Target, the endoribonuclease YbeY from Bacteria: MSGVRIHNTVAGIRVPRARLTRLAEIVLHAQGIAKSVNLILVADSTMRQLNRRFRRQDKTTDVLSFAMDEDIDPLLGEIYISIPTAKRNAAGDGRKLDEELLQLFCHGLLHLTGTHHPNAKARAEMKRLEDQYLLHLEKSRKR
Starting design, a nanobody, with residues counted straight along each chain: DVQLVESGGGLVQPGGSLRLSCAASESTSDPYMDAWYRQGPGEQRELVAVILIIGTTKYADSVKGRFTISRDNAKNMVYLLMSNLRPEDTAVYYCNRDPGGPWGQGTQVTVSS

A model of the two together, with the target as the first chain:
Amino acid sequence: MSGVRIHNTVAGIRVPRARLTRLAEIVLHAQGIAKSVNLILVADSTMRQLNRRFRRQDKTTDVLSFAMDEDIDPLLGEIYISIPTAKRNAAGDGRKLDEELLQLFCHGLLHLTGTHHPNAKARAEMKRLEDQYLLHLEKSRKR
Amino acid sequence: DVQLVESGGGLVQPGGSLRLSCAASESTSDPYMDAWYRQGPGEQRELVAVILIIGTTKYADSVKGRFTISRDNAKNMVYLLMSNLRPEDTAVYYCNRDPGGPWGQGTQVTVSS
């Protein structure tokens, strides 16, 4: 079954699971992908370890995506978001944590589905898609 | 701090198999990743295989299809099953949970030509 499985390893937060799940459905269906995704919410220490191991950088970051290697795998890949970094980003921008998580997850989904920004034109196209999907999500909510 | 101790290395002919073991000094329920690295003579240490926090595995292209990482949380053990070994797999193999932490002595794998 396609969709997202959400794994939270960080205590003391409420995860907007319904909105994250709906966003994954919107993005994956629009991209024609019938595979599933794991979303893992982690602390900065775990994100630093991932950066050290895969990016060779001793620092935390907000989001990382890892595609699975095999086309036949029912899992498209995994997306990791650091909750402490997301909280700091949201606070610095005057945004709610939920909004930051949705934006980071959308960004990770687009990277995982093969949308890249090797130049200014590609980056602008990716940003447009992010805005479209986040707007679609908001329109799909009952008001 | 958790200490990880590697074992199971040895001398093997090309095409052969070995199973490396990694014993953790403590049991933990905290989220962690386990990885195997290797370092050949005069080379930098490279990631070979990783088992991620929720059990997803990833492999270096050079070993994909030949090596299998696994873990047994009840026994505090991490394993690397190596098959169809090649001379270029000759290295000291290390298990690790945190690449910024201390590294053990490793276990030598030698694949004779």
The structures and the outcomes below are all computed, judged at the modelled binding interface, and none has been measured.

Take the starting design and make two edits in CDR2, L52→M and I53→T. The binder's L52 packs against the target's F54, and I53 against the target's T46. How would this pair change the interaction with the target?
Result: It is predicted to weaken it greatly, so the starting design remains the best design so far. The model finds no reliable placement for either new side chain. One possible reason is that T53 is smaller and more polar than isoleucine, but the pair was tried only together.

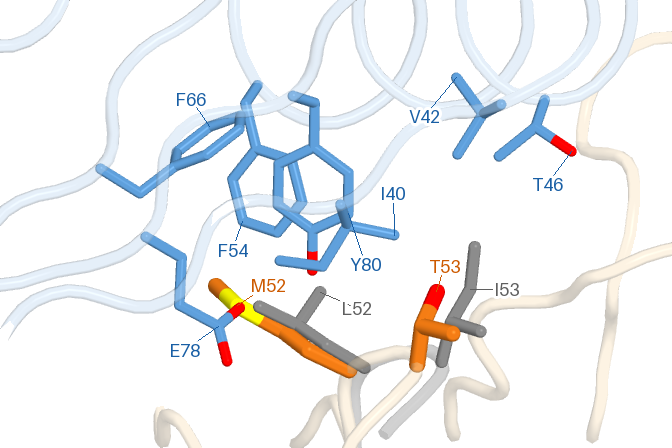
Close-up of L52→M and I53→T near the target's T46, F54, F66 and Y80, with the old side chains gray, the new ones orange and the target's residues blue. Throughout, dashed lines are the polar contacts of just the one model drawn; a bond that most other predictions lack is treated as absent in the text.

Next, I54→N in CDR2 comes with N96→S in CDR3. I54 sits among the target's H7, N38, I40 and E78, while N96 hydrogen-bonds to the target's R53. Does this variant reduce the binder's affinity for the target?
Result: Yes, predicted affinity seems to fall sharply, and neither edit is kept. No trustworthy contacts can be read for N54 or S96. Perhaps a polar asparagine is a poor exchange for a greasy side chain beside I40, though S96 may share the blame.

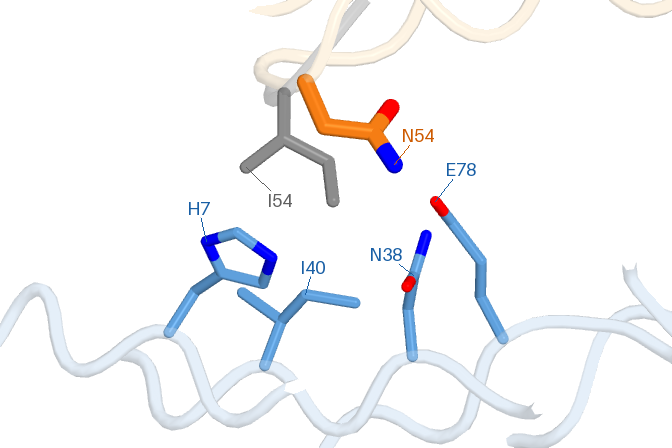
Close-up of I54→N, laid onto the earlier design's pose, near the target's H7, N38, I40 and E78.

Stay at position 54, but try I54→Y, together with D98→N in CDR3. The old I54 has the neighbors just described. D98 packs on the target's Q49 and forms a salt bridge with its R52. Would this variant bind the target better or worse than the starting design?
Result: Better, by prediction, and by a plain margin; Y54 and N98 are both carried forward. Y54 still packs on H7, N38 and I40, and its backbone now hydrogen-bonds to N38 and E78. N98 makes only slight contact with R52 and R53, so the salt bridge is gone. The likely gain is the broad aromatic ring at 54, but the edits were not separated.

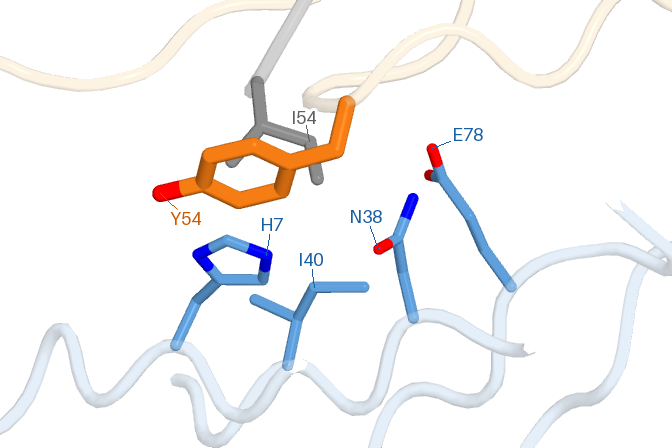
Close-up of I54→Y near the target's H7, N38, I40 and E78.

What happens to binding if we go with Y54→V and G100→Y? Y54 has the contacts we have just seen, and G100, in CDR3, only grazes the target's R52.
Result: Binding is predicted to get much weaker, and the best design so far keeps Y54 and G100. The computed pose is too uncertain to show what V54 or Y100 touches. Valine is much smaller than tyrosine and has no ring, which may matter, but the bulky Y100 could be at fault too.

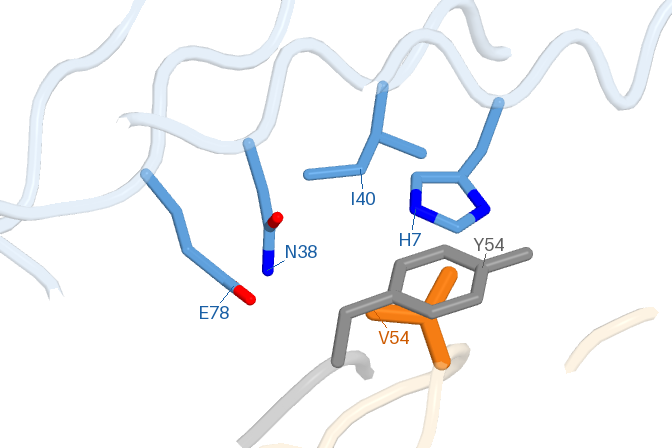
Close-up of Y54→V near the target's H7, N38, I40 and E78.

Consider A35→Y in CDR1 with K58→S in CDR2. A35 packs on the target's R53. K58 packs on the target's F54 and D69, pairs its positive charge with D69, and hydrogen-bonds to the backbone of A67. Does this variant disrupt the binder's association with the target?
Result: Yes, association is predicted to be badly disrupted, and both edits are dropped. Neither new residue settles into a dependable position. Serine has no charge to offer D69, a probable cost, while the large Y35 may add its own.

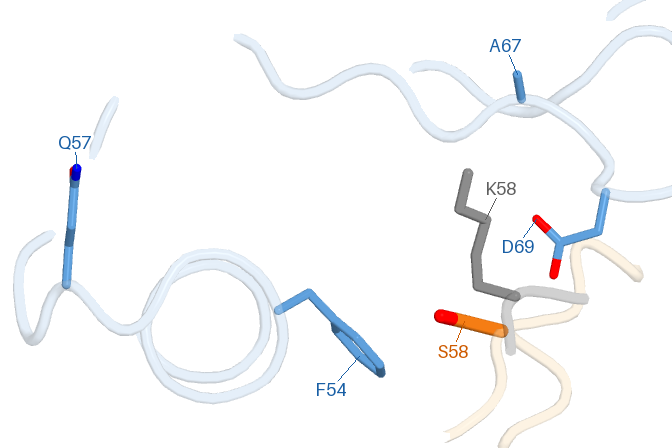
Close-up of K58→S near the target's F54, A67 and D69.

Now two more CDR2 edits, L52→I and Y59→E. In the best design so far, L52 packs on the target's F54, F66 and Y80. Y59 packs on the target's D69 and E70, with a backbone hydrogen bond to D69 and a side-chain one to E70. Does the pair make this a weaker binder of the target?
Result: Yes, much weaker by prediction, and neither edit stays. The modelled interface is not firm enough to assign contacts to I52 or E59. A negative glutamate beside D69 and E70 would probably be repelled; what I52 contributes is unclear.

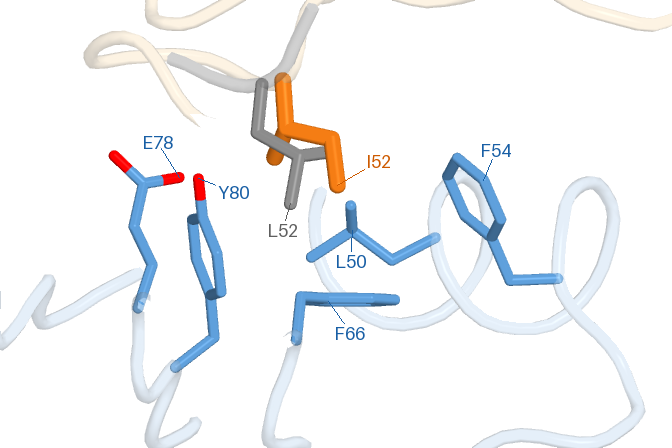
Close-up of L52→I near the target's F54, F66 and Y80.

How would A35→I with Y54→E change the interaction with the target? A35 rests against the target's R53, and Y54 lies over H7, N38 and I40, its backbone bonded to N38 and E78.
Result: It is expected to weaken it severely, so A35 and Y54 remain. No contacts can be assigned with confidence to I35 or E54. A charged side chain is likely unwelcome beside I40, though again the edits arrive together.

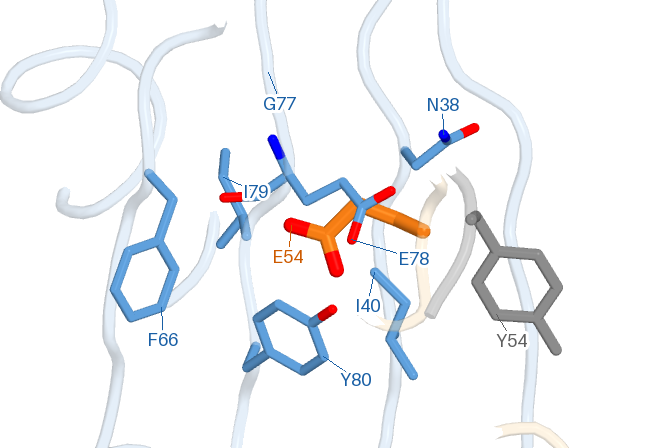
Close-up of Y54→E, laid onto the earlier design's pose, near the target's N38, I40, E78 and Y80.

Look at T56→L in CDR2, paired with N96→Y in CDR3. T56 packs on the target's F66, M68, G77 and E78, and hydrogen-bonds to E78 through both its backbone and its side chain. N96 hydrogen-bonds to the target's R53. Does this variant reduce the binder's affinity?
Result: Yes, predicted affinity seems to drop a long way, and the best design so far is unchanged. The model cannot say with confidence where L56 and Y96 lie. Leucine's side chain cannot hydrogen-bond to E78, which may explain part of the loss.

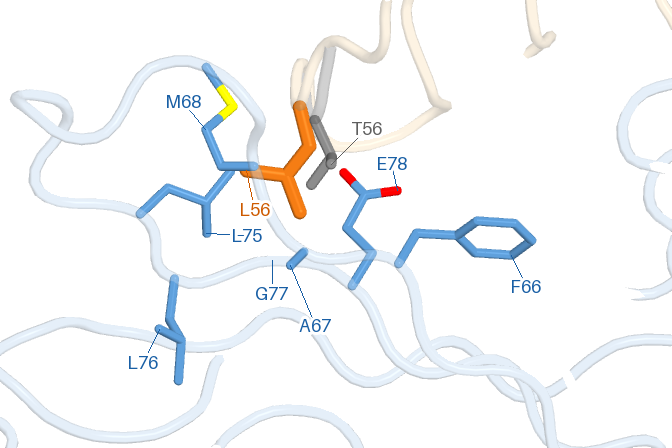
Close-up of T56→L, laid onto the earlier design's pose, near the target's F66, M68, G77 and E78.

Would a variant with Y54→I and P99→F bind the target better or worse than the best design so far? The first edit restores the starting residue at 54, in place of the tyrosine over H7, N38 and I40. P99, in CDR3, packs on the target's Q49, R52 and R53.
Result: Worse, and by a large predicted margin, so Y54 and P99 stay. Neither I54 nor F99 has a pose worth reading. Isoleucine gives up the aromatic ring, a plausible loss, but the effect of F99 cannot be told apart from it.

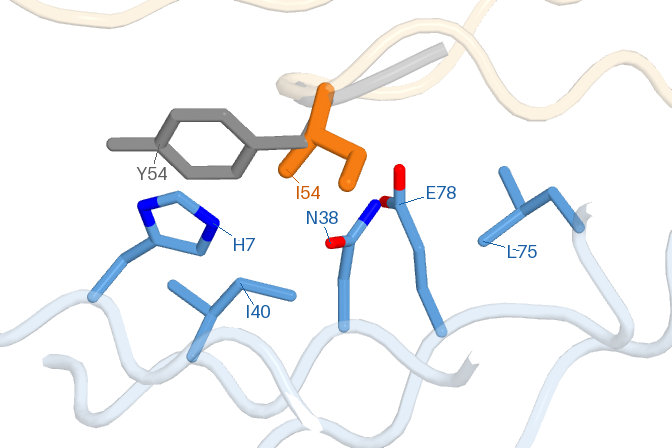
Close-up of Y54→I, laid onto the earlier design's pose, near the target's H7, N38, I40 and E78.

What happens to binding if we go with G55→Q in CDR2 and R97→L in CDR3? Both old residues reach the target through their backbones: G55 hydrogen-bonds to E78, and R97 to R53.
Result: Binding is predicted to become far weaker, and both edits are discarded. The contacts of Q55 and L97 remain unresolved. Since the old bonds come from the backbone, the change of side chain does not directly explain the loss; the extra bulk of Q55 is one possibility.

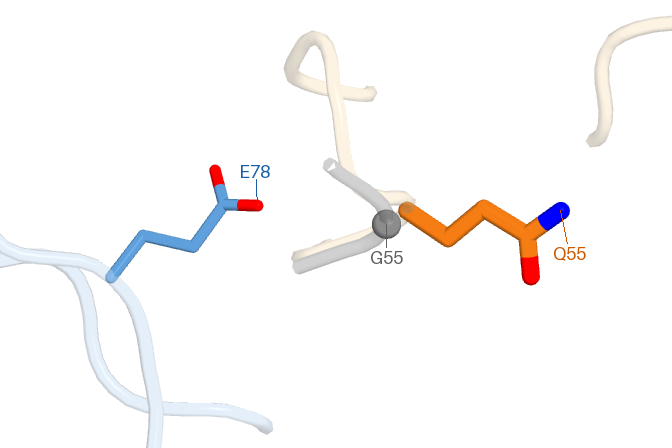
Close-up of G55→Q near the target's E78.

Turn to I53→M in CDR2 with N96→D in CDR3. I53 packs on the target's Y80 and hydrogen-bonds to it through its backbone, while N96 hydrogen-bonds to the target's R53. Does this variant disrupt the binder's association with the target?
Result: No, association is predicted to be strongly promoted, and M53 and D96 join Y54 and N98 in the best design so far. M53 keeps both of the old contacts with Y80. D96 now forms a salt bridge with R53, and this pairing of opposite charges is the likelier source of the gain, though M53 is not ruled out.

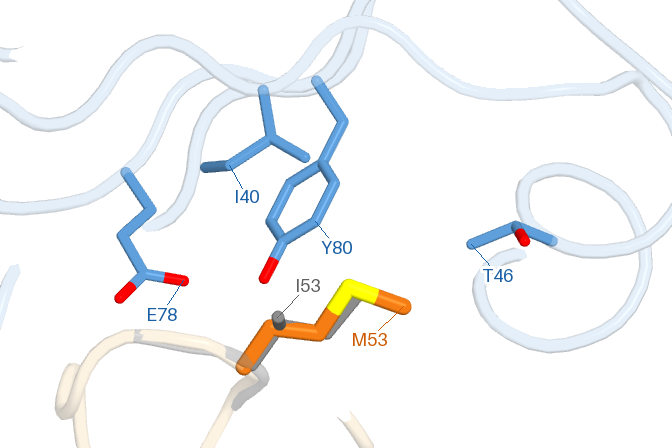
Close-up of I53→M near the target's I40, T46, E78 and Y80.

Does V50→L with T56→I, both in CDR2, make this a weaker binder of the target? V50 packs on the target's R53 and F54. T56 has its packing around M68 and its several hydrogen bonds to E78.
Result: Yes, much weaker by prediction, and neither edit is adopted. This time the contacts can be read. L50 keeps R53 but loses F54; I56 still packs on M68, G77 and E78, and adds L75, but every hydrogen bond to E78 is gone. The binder's A35 and L47 also lose R53. Isoleucine's nonpolar side chain cannot replace threonine's hydrogen bonds, a probable part of the cost.

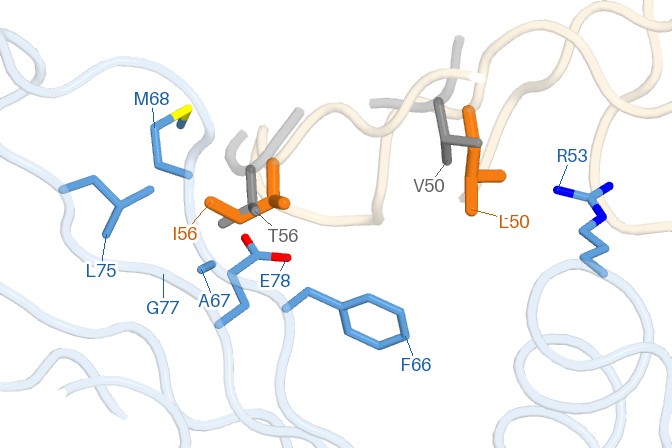
Close-up of V50→L and T56→I near the target's R53, F66, M68 and E78.

How would G55→F with P99→I change the interaction with the target? G55 offers its backbone to the target's E78, and P99 packs on Q49 and R53.
Result: It is predicted to weaken it greatly, and G55 and P99 remain. Yet F55 keeps the backbone bond to E78, and I99 still packs on Q49 and R53. The only listed loss is the binder's A35 coming away from R53, which hardly accounts for so large a drop.

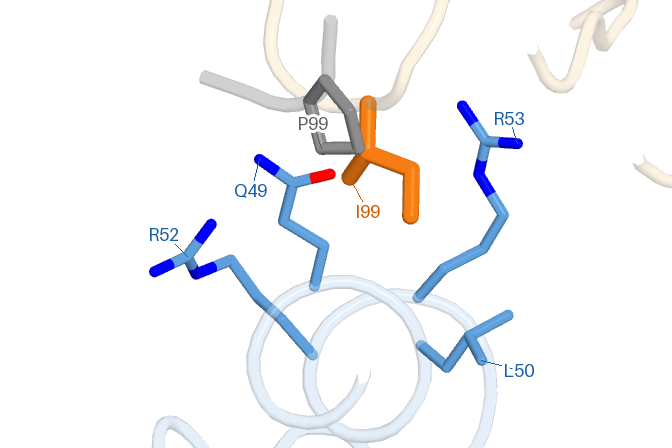
Close-up of P99→I near the target's Q49, L50, R52 and R53.

Try M33→A in CDR1 alongside T56→K in CDR2. M33 packs on the target's Q49 and L50, and T56 holds E78 by its hydrogen bonds. Does this variant reduce the binder's affinity?
Result: Yes, predicted affinity seems to fall heavily, and the best design so far stands. A33 and K56 have no well-defined contacts in the model. Alanine offers far less surface to L50, a likely loss, and K56's positive charge evidently does not rescue the pair, even with E78 nearby.

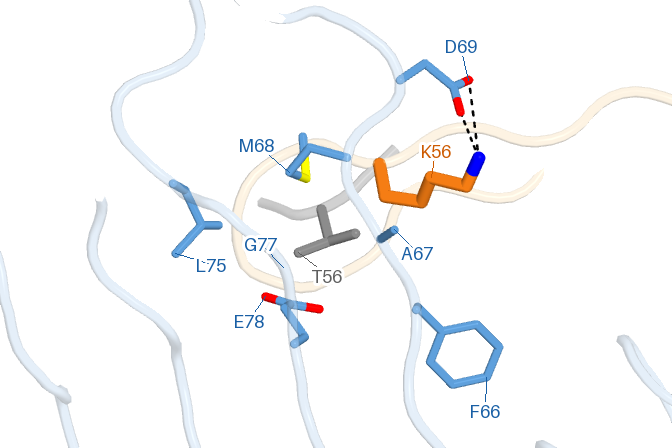
Close-up of T56→K near the target's F66, M68, D69 and E78.

Would A35→P with Y59→F bind the target better or worse than the best design so far? A35 packs on the target's R53. Y59 packs on D69 and E70, and bonds to D69 by its backbone and to E70 by its side chain.
Result: Worse, by a plain predicted margin, so neither edit is kept. P35 still packs on R53, and F59 keeps everything except the hydrogen bond to E70, which phenylalanine, lacking a hydroxyl, cannot make. The binder's V50 and P99 also lose their packing on R53, so the cause may be shared.

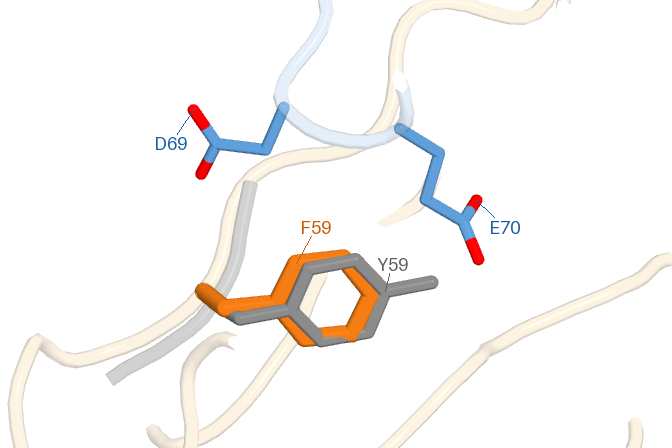
Close-up of Y59→F near the target's D69 and E70.

What happens to binding if we go with A35→P again, now with Y54→R? A35 touches the target's R53, and Y54 covers H7, N38 and I40.
Result: Binding is predicted to get much weaker, and both edits are set aside. R54 actually keeps its predecessor's contacts, packs on E78 as well and hydrogen-bonds to H7. Elsewhere P35 makes only faint contact with R53, and the binder's L47 and V50 lose it, while M33 gains it. The richer contacts at 54 do not explain the drop; the thinner packing around R53 may.

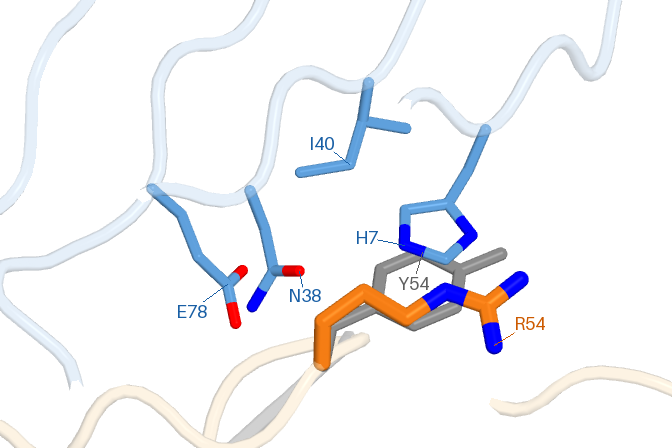
Close-up of Y54→R near the target's H7, N38, I40 and E78.

The overall best is therefore the design carrying M53, Y54, D96 and N98, predicted to be far better than the start: DVQLVESGGGLVQPGGSLRLSCAASESTSDPYMDAWYRQGPGEQRELVAVILMYGTTKYADSVKGRFTISRDNAKNMVYLLMSNLRPEDTAVYYCDRNPGGPWGQGTQVTVSS

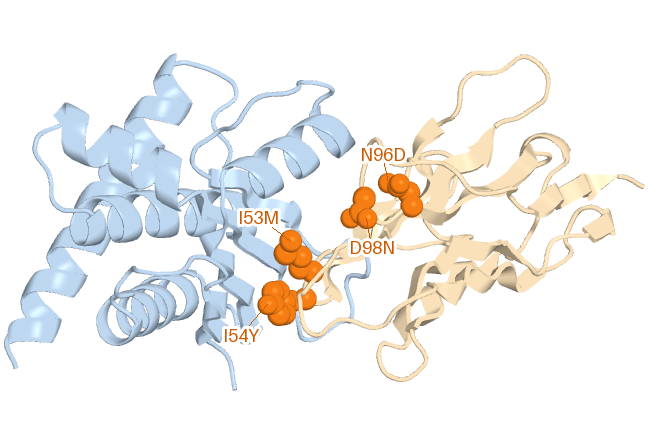
The whole final complex, with the target pale blue, the binder pale orange, and the side chains that differ from the start shown as orange spheres.

So what does this target want from a binder? The predictions favor a CDR2 that does most of the work. At 54 they favor a tyrosine over H7, N38 and I40; asparagine, valine, glutamate, isoleucine and arginine all appear in losing pairs, though never alone. At 56 they favor a small side chain that can hydrogen-bond to E78, as threonine does; leucine, isoleucine and lysine all come out behind, again in company. K58 suits the negative D69, and Y59 suits D69 and E70 better than glutamate or phenylalanine appears to. L52 and M53 supply nonpolar packing near F54, F66 and Y80, and G55 is best left small.

The target's R53 is the other anchor. An acidic residue at 96 looks well matched to its positive charge, while A35, L47, V50 and P99 pack around it. Every replacement tried at 35, 50 and 99 sits in a losing pair, so these are positions to leave alone. M33 adds packing on Q49 and L50. What the predictions advise against is negative charge beside D69 and E70, nonpolar side chains in place of T56, and any edit that loosens the packing on R53. Because all the edits came in pairs, each of these lessons is a strong hint at most, and single edits would be the way to test them.